# Tuning a nanobody against a Caldithrix T9SS sorting-domain protein

The target was a T9SS type A sorting domain-containing protein from Caldithrix sp., possibly just one domain of it.

Target sequence: MQNSDGLEMVYVDKVDSDQSIFEAEKLQVNISGNLPSPAYTFERFAVKLKGKAIEIIPLAKFDATKMVVQVLVPFQEVCSVENLKPGTYNILVRGRGDTVVKAESIQVKK

Starting nanobody, numbered sequentially: QVQLQESGGGLVQAGGSLRLSCAASGSVFNIEEMGWYRQAPGKQRELVAAISDGGRTNYANSVKGRFTISRDNAANTVYLQMNSLKPEDTAVYYCNVLKELIKGRFRYYWGQGTQVTVSS

Here is the predicted structure of the unmutated complex.
Amino acid sequence: MQNSDGLEMVYVDKVDSDQSIFEAEKLQVNISGNLPSPAYTFERFAVKLKGKAIEIIPLAKFDATKMVVQVLVPFQEVCSVENLKPGTYNILVRGRGDTVVKAESIQVKK
Amino acid sequence: QVQLQESGGGLVQAGGSLRLSCAASGSVFNIEEMGWYRQAPGKQRELVAAISDGGRTNYANSVKGRFTISRDNAANTVYLQMNSLKPEDTAVYYCNVLKELIKGRFRYYWGQGTQVTVSS
């Protein structure tokens, strides 16, 4: 029996997004950085909207059964956020090491 | 440790409605997201709907306009109102939470599942 339900944050280096979208469109946020080692696999994003701040948390699974070289592994993943109302939003991405990486503001047009 | 208790599943005719409920108990602080997944025989488990602690919802395309997720944060309970049910909605529905255990460490918790069967 294996419990693979644990998730950990990853290192975040760069966050890019569209500068504007229309209300019916999905916001695409490109996030890149590093996994802590080859024993990690990117799993998903957790996304929270706090007013006009979009907080994104990239999460990975750790496989403790692997014996791996302790080297950073690059990743690049796209977070899609839909159903945003018109307005100006800030994108904040939490990363391992208690970091926050900001993207430029995005406009959601009616 | 979070325990999830589901209710509301059953047998219903196509076009009908069901309301699923799932109450979280135990260590219920810092629940980031609550939601519902489903798995039909021979298929992979798929997201149906999720709702964050801030109220932001996410739906699978196959259920948009028919299903509504809602959350009572004071009761740590998530609901799924399923309308206009179709035979392809037949599956075991699992309640799910994503919880931040400590800063930077997260964990899924799963319910035992409740059967939803939609007959033609």
């Amino acid at each position: 029996m294996q419990n693979s339900d644990g998730l950990e944050m990853v290192y975040v280096d760069k966050v890019d997004s569209d500068q504007s979208i229309f209300e019916a469109e999905k916001l695409q946020v490109n996030i890149s950085g590093n996994l802590p080692s080859p024993a990690y696999t990117f799993e998903r994003f957790a996304v929270k909207l706090k007013g006009k701040a979009i907080e994104i948390i990239p999460l990975a699974k750790f496989d403790a059964t692997k014996m791996v070289v302790q080297v950073l592994v690059p990743f690049q993943e796209v977070c899609s956020v839909e159903n945003l109302k018109p307005g100006t939003y800030n994108i904040l991405v939490r990363g391992r090491g208690d970091t926050v990486v900001k993207a430029e503001s995005i406009q959601v047009k009616k | 440790q979070v325990q999830l208790q589901e209710s509301g599943g059953g047998l219903v005719q196509a076009g009908g409605s069901l309301r699923l409920s799932c109450a979280a108990s135990g260590s219920v602080f810092n629940i980031e997201e609550m939601g519902w997944y489903r798995q039909a025989p021979g298929k992979q488990r798929e997201l149906v709907a999720a709702i964050s602690d801030g109220g932001r919802t996410n739906y699978a395309n196959s259920v948009k306009g028919r299903f509504t997720i809602s959350r009572d944060n004071a009761a740590n309970t998530v609901y799924l109102q399923m309308n206009s049910l179709k035979p392809e909605d037949t599956a075991v529905y699992y309640c799910n939470v994503l919880k931040e255990l400590i800063k930077g460490r997260f964990r899924y918790y799963w319910g035992q599942g409740t059967q939803v069967t939609v007959s033609s």

Every structure and change in binding described here was computed, not measured.

## Mutant 1: K103N

The binder's Lys103, in CDR3, formed a salt bridge with the target's Asp98. The predicted call on K103N was worse, so the starting design remained the template. Asparagine found no lasting partner, probably because it was too short and had no charge to offer.

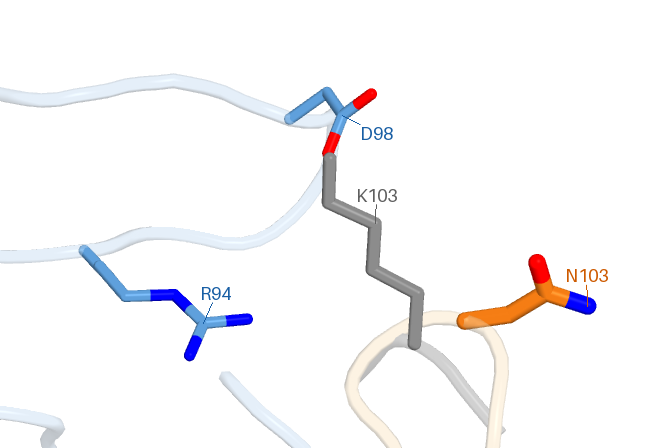
K103N near Arg94 and Asp98, with the old side chain gray, the new one orange and target residues blue. Throughout, dashed lines are the polar contacts of just the one model drawn; the text goes by what most predictions agree on, which may be fewer bonds.

## Mutant 2: S52E

Ser52, in CDR2, only grazed the target's Val47. Versus the template, S52E was predicted to bind about equally well and was not kept. Glutamate made the same marginal contact, while the binder's Lys64 lost its salt bridge to the target's Glu82.

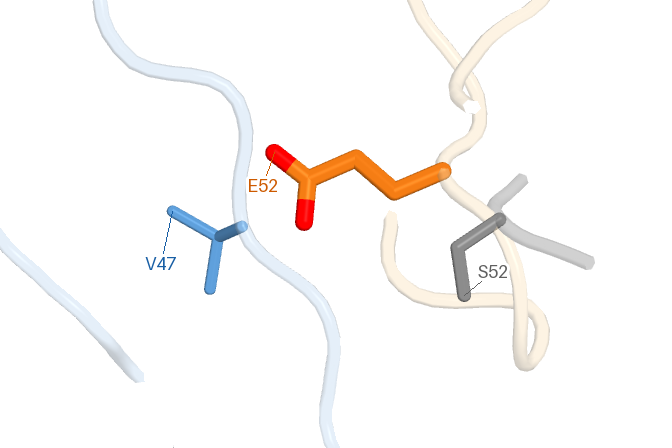
S52E beside the target's Val47.

## Mutant 3: N58T and L98Q

Asn58, in CDR2, had no persistent contact, while Leu98, in CDR3, brushed the target's Leu7, Arg44, Ala46 and Leu59. For this pair, predicted affinity fell sharply, and both were dropped. The mutant could not be placed reliably on the target. A polar glutamine may have suited that mostly hydrophobic patch poorly, but neither mutation was tested alone.

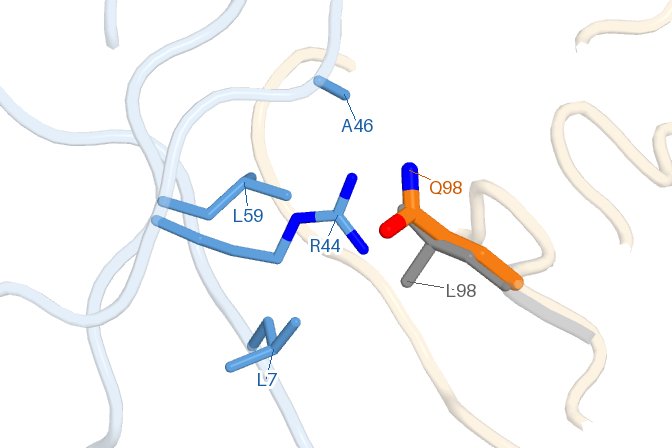
L98Q laid onto the earlier design's pose, with the target's Leu7, Arg44, Ala46 and Leu59.

## Mutant 4: G104Q and R107K

In CDR3, Gly104 shared a backbone hydrogen bond with the target's Met9, and Arg107 lay against its Asp5. The predicted call on the pair was far worse, and the template stood. No convincing complex emerged. The loop may have needed glycine's flexibility, although this mutant could not separate the mutations.

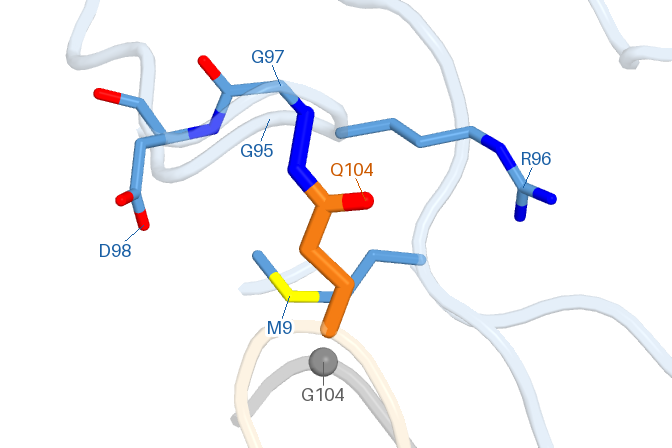
G104Q near the target's Met9 and Gly95 to Asp98.

## Mutant 5: R56I

Arg56, in CDR2, made only glancing contact with the target's Val81 and Glu82. R56I was predicted to bind better than the template and replaced it. Isoleucine settled against the target's Val47, Leu49 and Val81. Covering this hydrophobic cluster apparently outweighed losing the salt bridge from the binder's Asp53 to the target's Lys48.

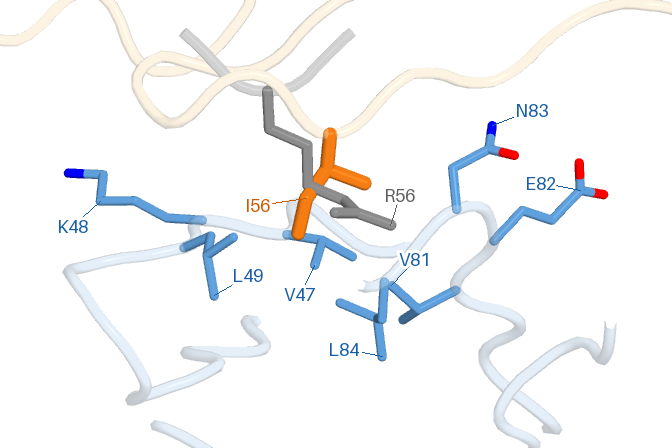
R56I with the target's Val47 to Leu49 and Val81 to Leu84.

## Mutant 6: I56S

The next mutation replaced that same isoleucine, which covered the target's Val47, Leu49 and Val81. For I56S, predicted affinity dropped steeply, so Ile56 stayed. No trustworthy binding mode was found. Simply removing arginine was evidently not enough: the site seemed to want nonpolar bulk, which serine lacks.

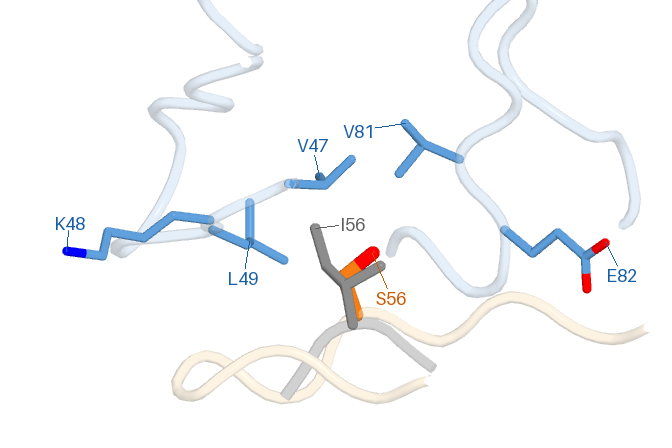
I56S with the target's Val47 to Leu49, Val81 and Glu82.

## Mutant 7: Y108F

Tyr108, in CDR3, lay across the target's Asp5, Leu7 and Arg44, hydrogen-bonding to Glu43 and, backbone to backbone, to Asp5. The predicted call on Y108F was far worse, and it was discarded. Phenylalanine kept the backbone bond but lost the Glu43 bond and the packing against Asp5. The binder's Gly104 also let go of Met9. These changes did not clearly account for so large a drop.

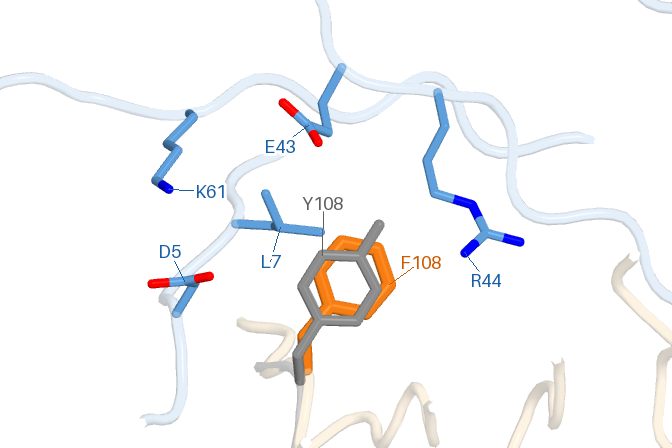
Y108F among the target's Asp5, Leu7, Glu43, Arg44 and Lys61.

## Mutant 8: Y108I

Here isoleucine replaced the same tyrosine, with its contacts to Asp5, Leu7, Glu43 and Arg44. Versus the template, Y108I was predicted to bind about as well and was not adopted. It gave up Glu43 and Arg44, and the Gly104 bond again disappeared, so those losses alone could not explain phenylalanine's result. Unlike phenylalanine, it stayed snug against Asp5. New hydrogen bonds from the binder's Glu33 and Gly55 to the target's Val47 and Asn83 may also have compensated.

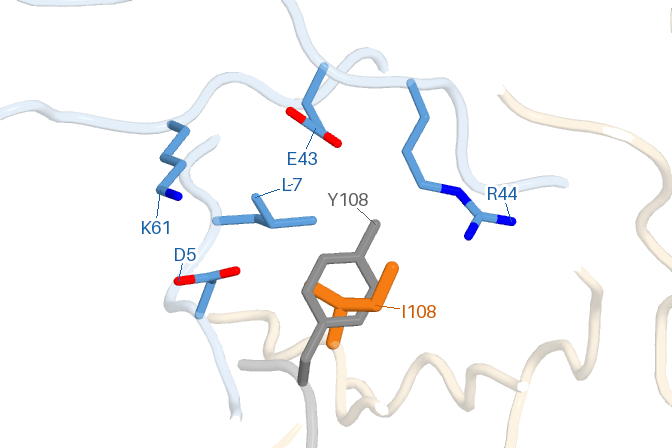
Y108I among the target's Asp5, Leu7, Glu43, Arg44 and Lys61.

## Mutant 9: S52E and Y108I

In this template, Ser52 skimmed the target's Val47, Lys48 and Leu49, and Tyr108 held its earlier contacts. For the combination, predicted affinity rose, making it the new template. Glu52 now rested on Val47 and hydrogen-bonded to the Leu49 backbone, while the binder's Thr57 paired with the Glu82 backbone. Ile108 kept Asp5 and Leu7. Neither mutation had helped alone, so they may have cooperated, although S52E had previously been tried only without Ile56.

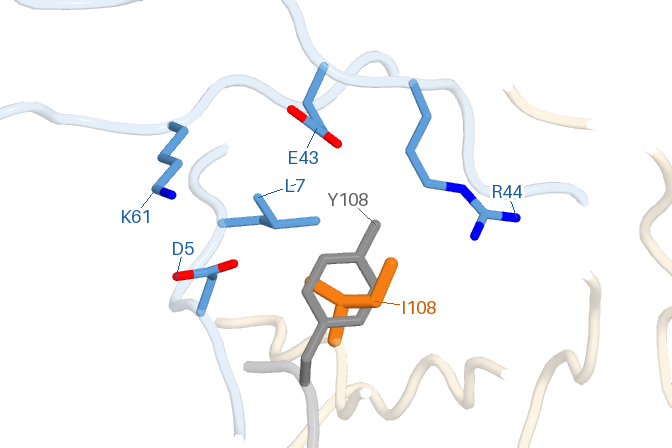
Y108I in the double mutant, with the target's Asp5, Leu7, Glu43, Arg44 and Lys61.

## Mutant 10: R107K

Arg107 now touched the target's Ser4 and Asp5 and hydrogen-bonded to Ser4. The predicted call on R107K was worse, so arginine stayed. Lysine retained only the packing against Ser4. Since the charge was unchanged, arginine's broad, hydrogen-bonding guanidinium group was probably what mattered.

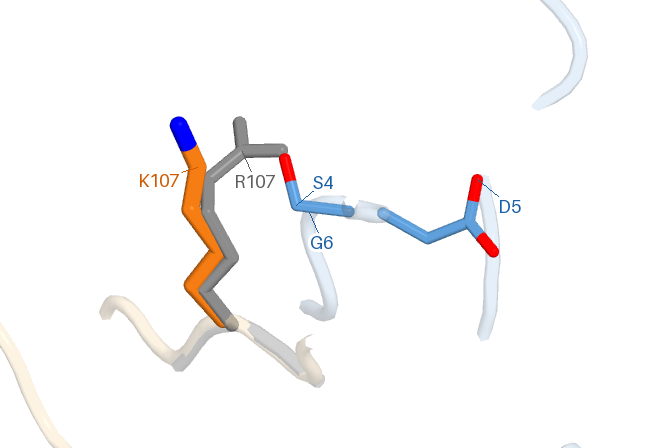
R107K alongside the target's Ser4, Asp5 and Gly6.

## Mutant 11: N58I

By this stage, Asn58 leaned on the target's Ser80. N58I was predicted to bind better than the template and was carried forward. Isoleucine reached Val47 and Val81, likely extending the hydrophobic cover begun by Ile56. The binder's framework residues Tyr37 and Leu47 also gained contacts with Glu43 and Arg44, respectively.

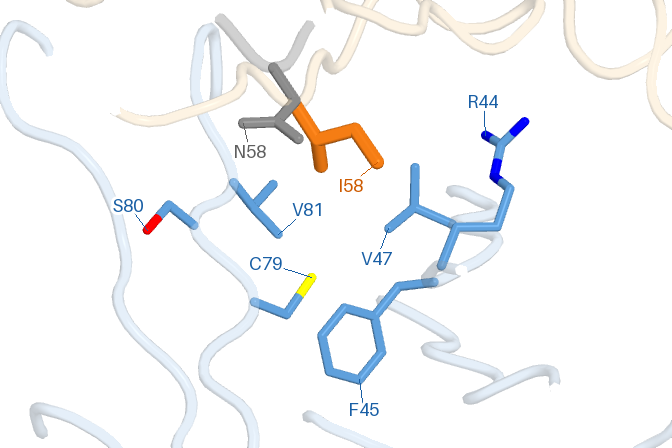
N58I with the target's Arg44, Phe45, Val47 and Cys79 to Val81.

## Mutant 12: F106Y

Phe106, in CDR3, nestled among the target's Leu7, Met9, Ile57 and Leu59, with a backbone bond to Leu7. For F106Y, predicted affinity fell, and the template was kept. Tyrosine lost Met9, and the binder's Ile58 and Leu98 slipped off Val81 and Ala46. The hydroxyl probably fitted badly in such nonpolar surroundings.

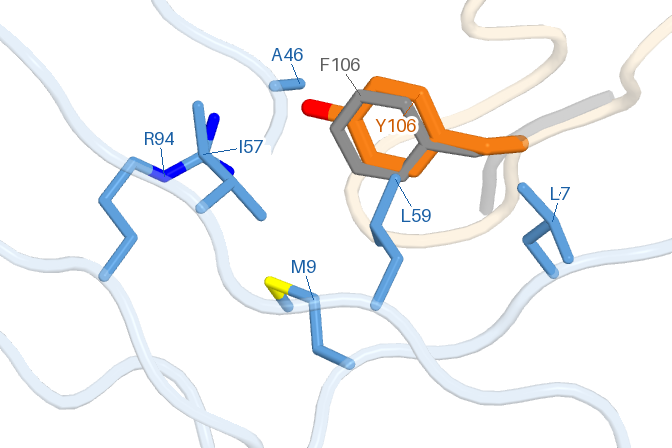
F106Y among the target's Leu7, Met9, Ala46, Ile57, Leu59 and Arg94.

## Mutant 13: K103R

Lys103 was still paired with the target's Asp98. The predicted call on K103R was no real difference, so lysine remained. Arginine made the same salt bridge. Taken with the asparagine result, this suggested that either long, positive side chain would serve.

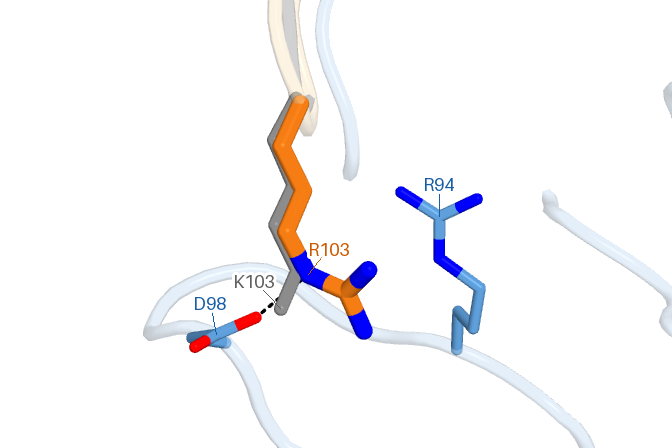
K103R near the target's Arg94 and Asp98.

## Mutant 14: Y59K

The binder's Tyr59, in CDR2, rested against the target's Glu82. Versus the template, Y59K was predicted to bind about equally well and was set aside. Lysine kept that contact and added a salt bridge. Any benefit may have been offset as the binder's Glu100 parted from Lys48 and Phe106 from Met9.

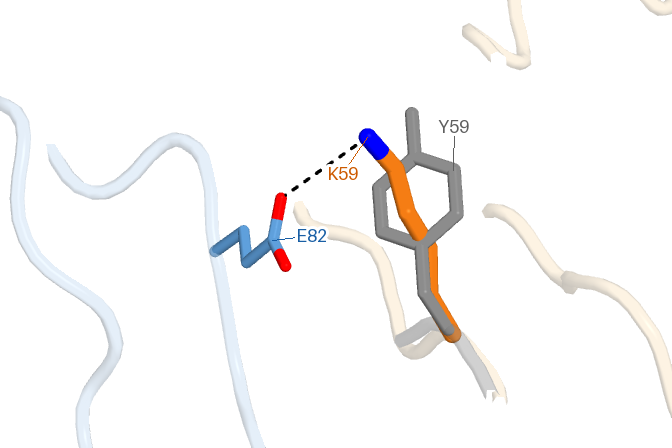
Y59K beside the target's Glu82.

## Mutant 15: I108M

Ile108 sat against the target's Asp5 and Leu7. For I108M, predicted affinity declined, and isoleucine was retained. Methionine kept the backbone bond and Leu7 but traded packing on Asp5 for Glu43, and several hydrophobic contacts elsewhere loosened. Both unfavorable residues here, phenylalanine and methionine, had lost close contact with Asp5, hinting that it mattered.

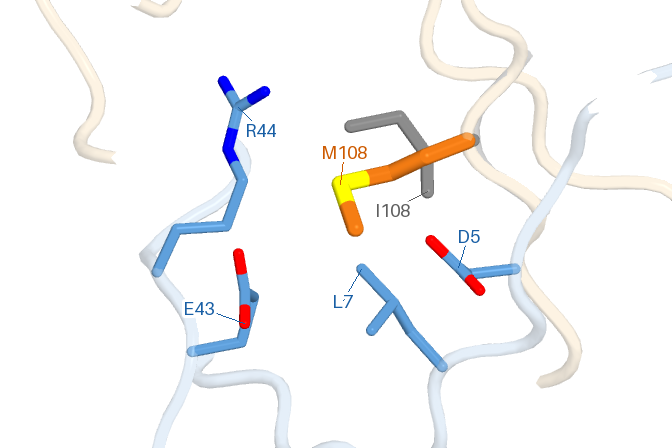
I108M with the target's Asp5, Leu7, Glu43 and Arg44.

## Mutant 16: Y59R

Tyr59, still lying on the target's Glu82, was next changed to arginine. The predicted call on Y59R was about the same, and tyrosine stayed. Arginine exchanged the packing for a salt bridge. As with lysine, the ion pair brought no net gain, perhaps because water competed for both charges.

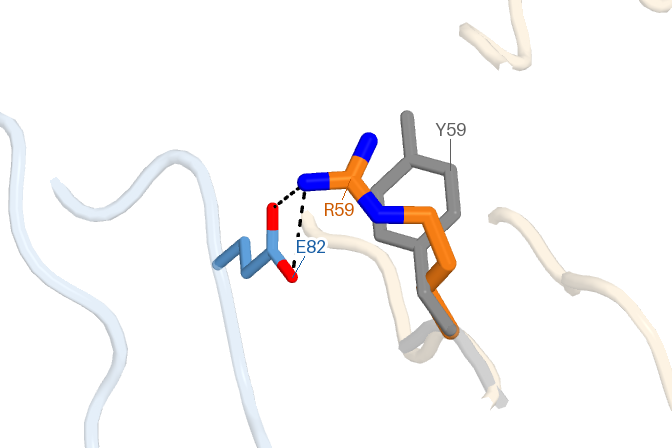
Y59R beside the target's Glu82.

## Mutant 17: G54D

Gly54, in CDR2, lightly touched the target's Leu49. G54D was predicted to bind worse than the template and was rejected. Aspartate gained nothing, and the binder's Phe106 lost Met9. The local contacts offered little explanation, though aspartate may have strained the loop or crowded the binder's acidic Glu52 and Asp53.

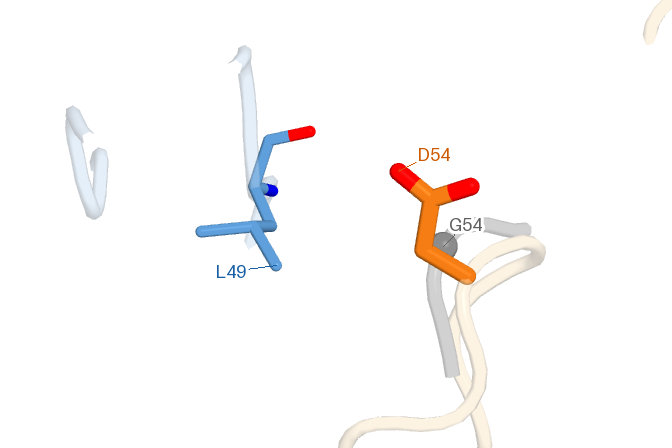
G54D beside the target's Leu49.

## The final design

The best design was mutant 11, carrying S52E, R56I, N58I and Y108I. It was predicted to bind far better than the starting nanobody, with a confidently modelled interface.

Final sequence: QVQLQESGGGLVQAGGSLRLSCAASGSVFNIEEMGWYRQAPGKQRELVAAIEDGGITIYANSVKGRFTISRDNAANTVYLQMNSLKPEDTAVYYCNVLKELIKGRFRIYWGQGTQVTVSS

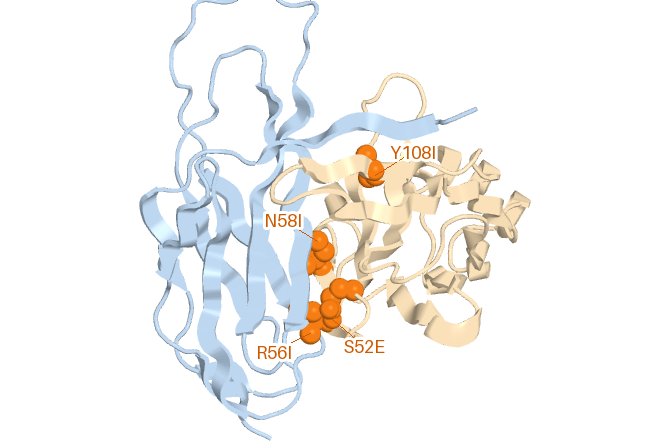
The final complex, with the target pale blue, the binder pale orange and the mutated side chains as orange spheres.

## What the target wanted

The predictions favored hydrophobic cover at two sites. In CDR2, Ile56 and Ile58 lay over the target's Val47 and Val81, with Ile56 also reaching Leu49 and Leu84. In CDR3, Phe106 met Leu7, Met9, Ile57 and Leu59, while Leu98 touched Ala46 and Leu59.

Backbone hydrogen bonds from binder positions 106, 108 and 110 held the target's N-terminal strand. There the models preferred arginine to lysine at 107, and isoleucine or tyrosine at 108. Isoleucine gave a gain only alongside Glu52, which bonded to the target's Leu49 backbone.

Position 103 favored lysine or arginine facing Asp98. The binder's Glu32, Glu33 and Glu100 complemented the target's Lys48, Arg44 and Arg94, though they were never mutated. A positive charge at 59 added nothing.

The predictions argued against serine or arginine at 56, asparagine at 103, tyrosine at 106, phenylalanine or methionine at 108, and aspartate at 54. Glutamine at 98 or 104 was also suspect, but each was tried only alongside another mutation.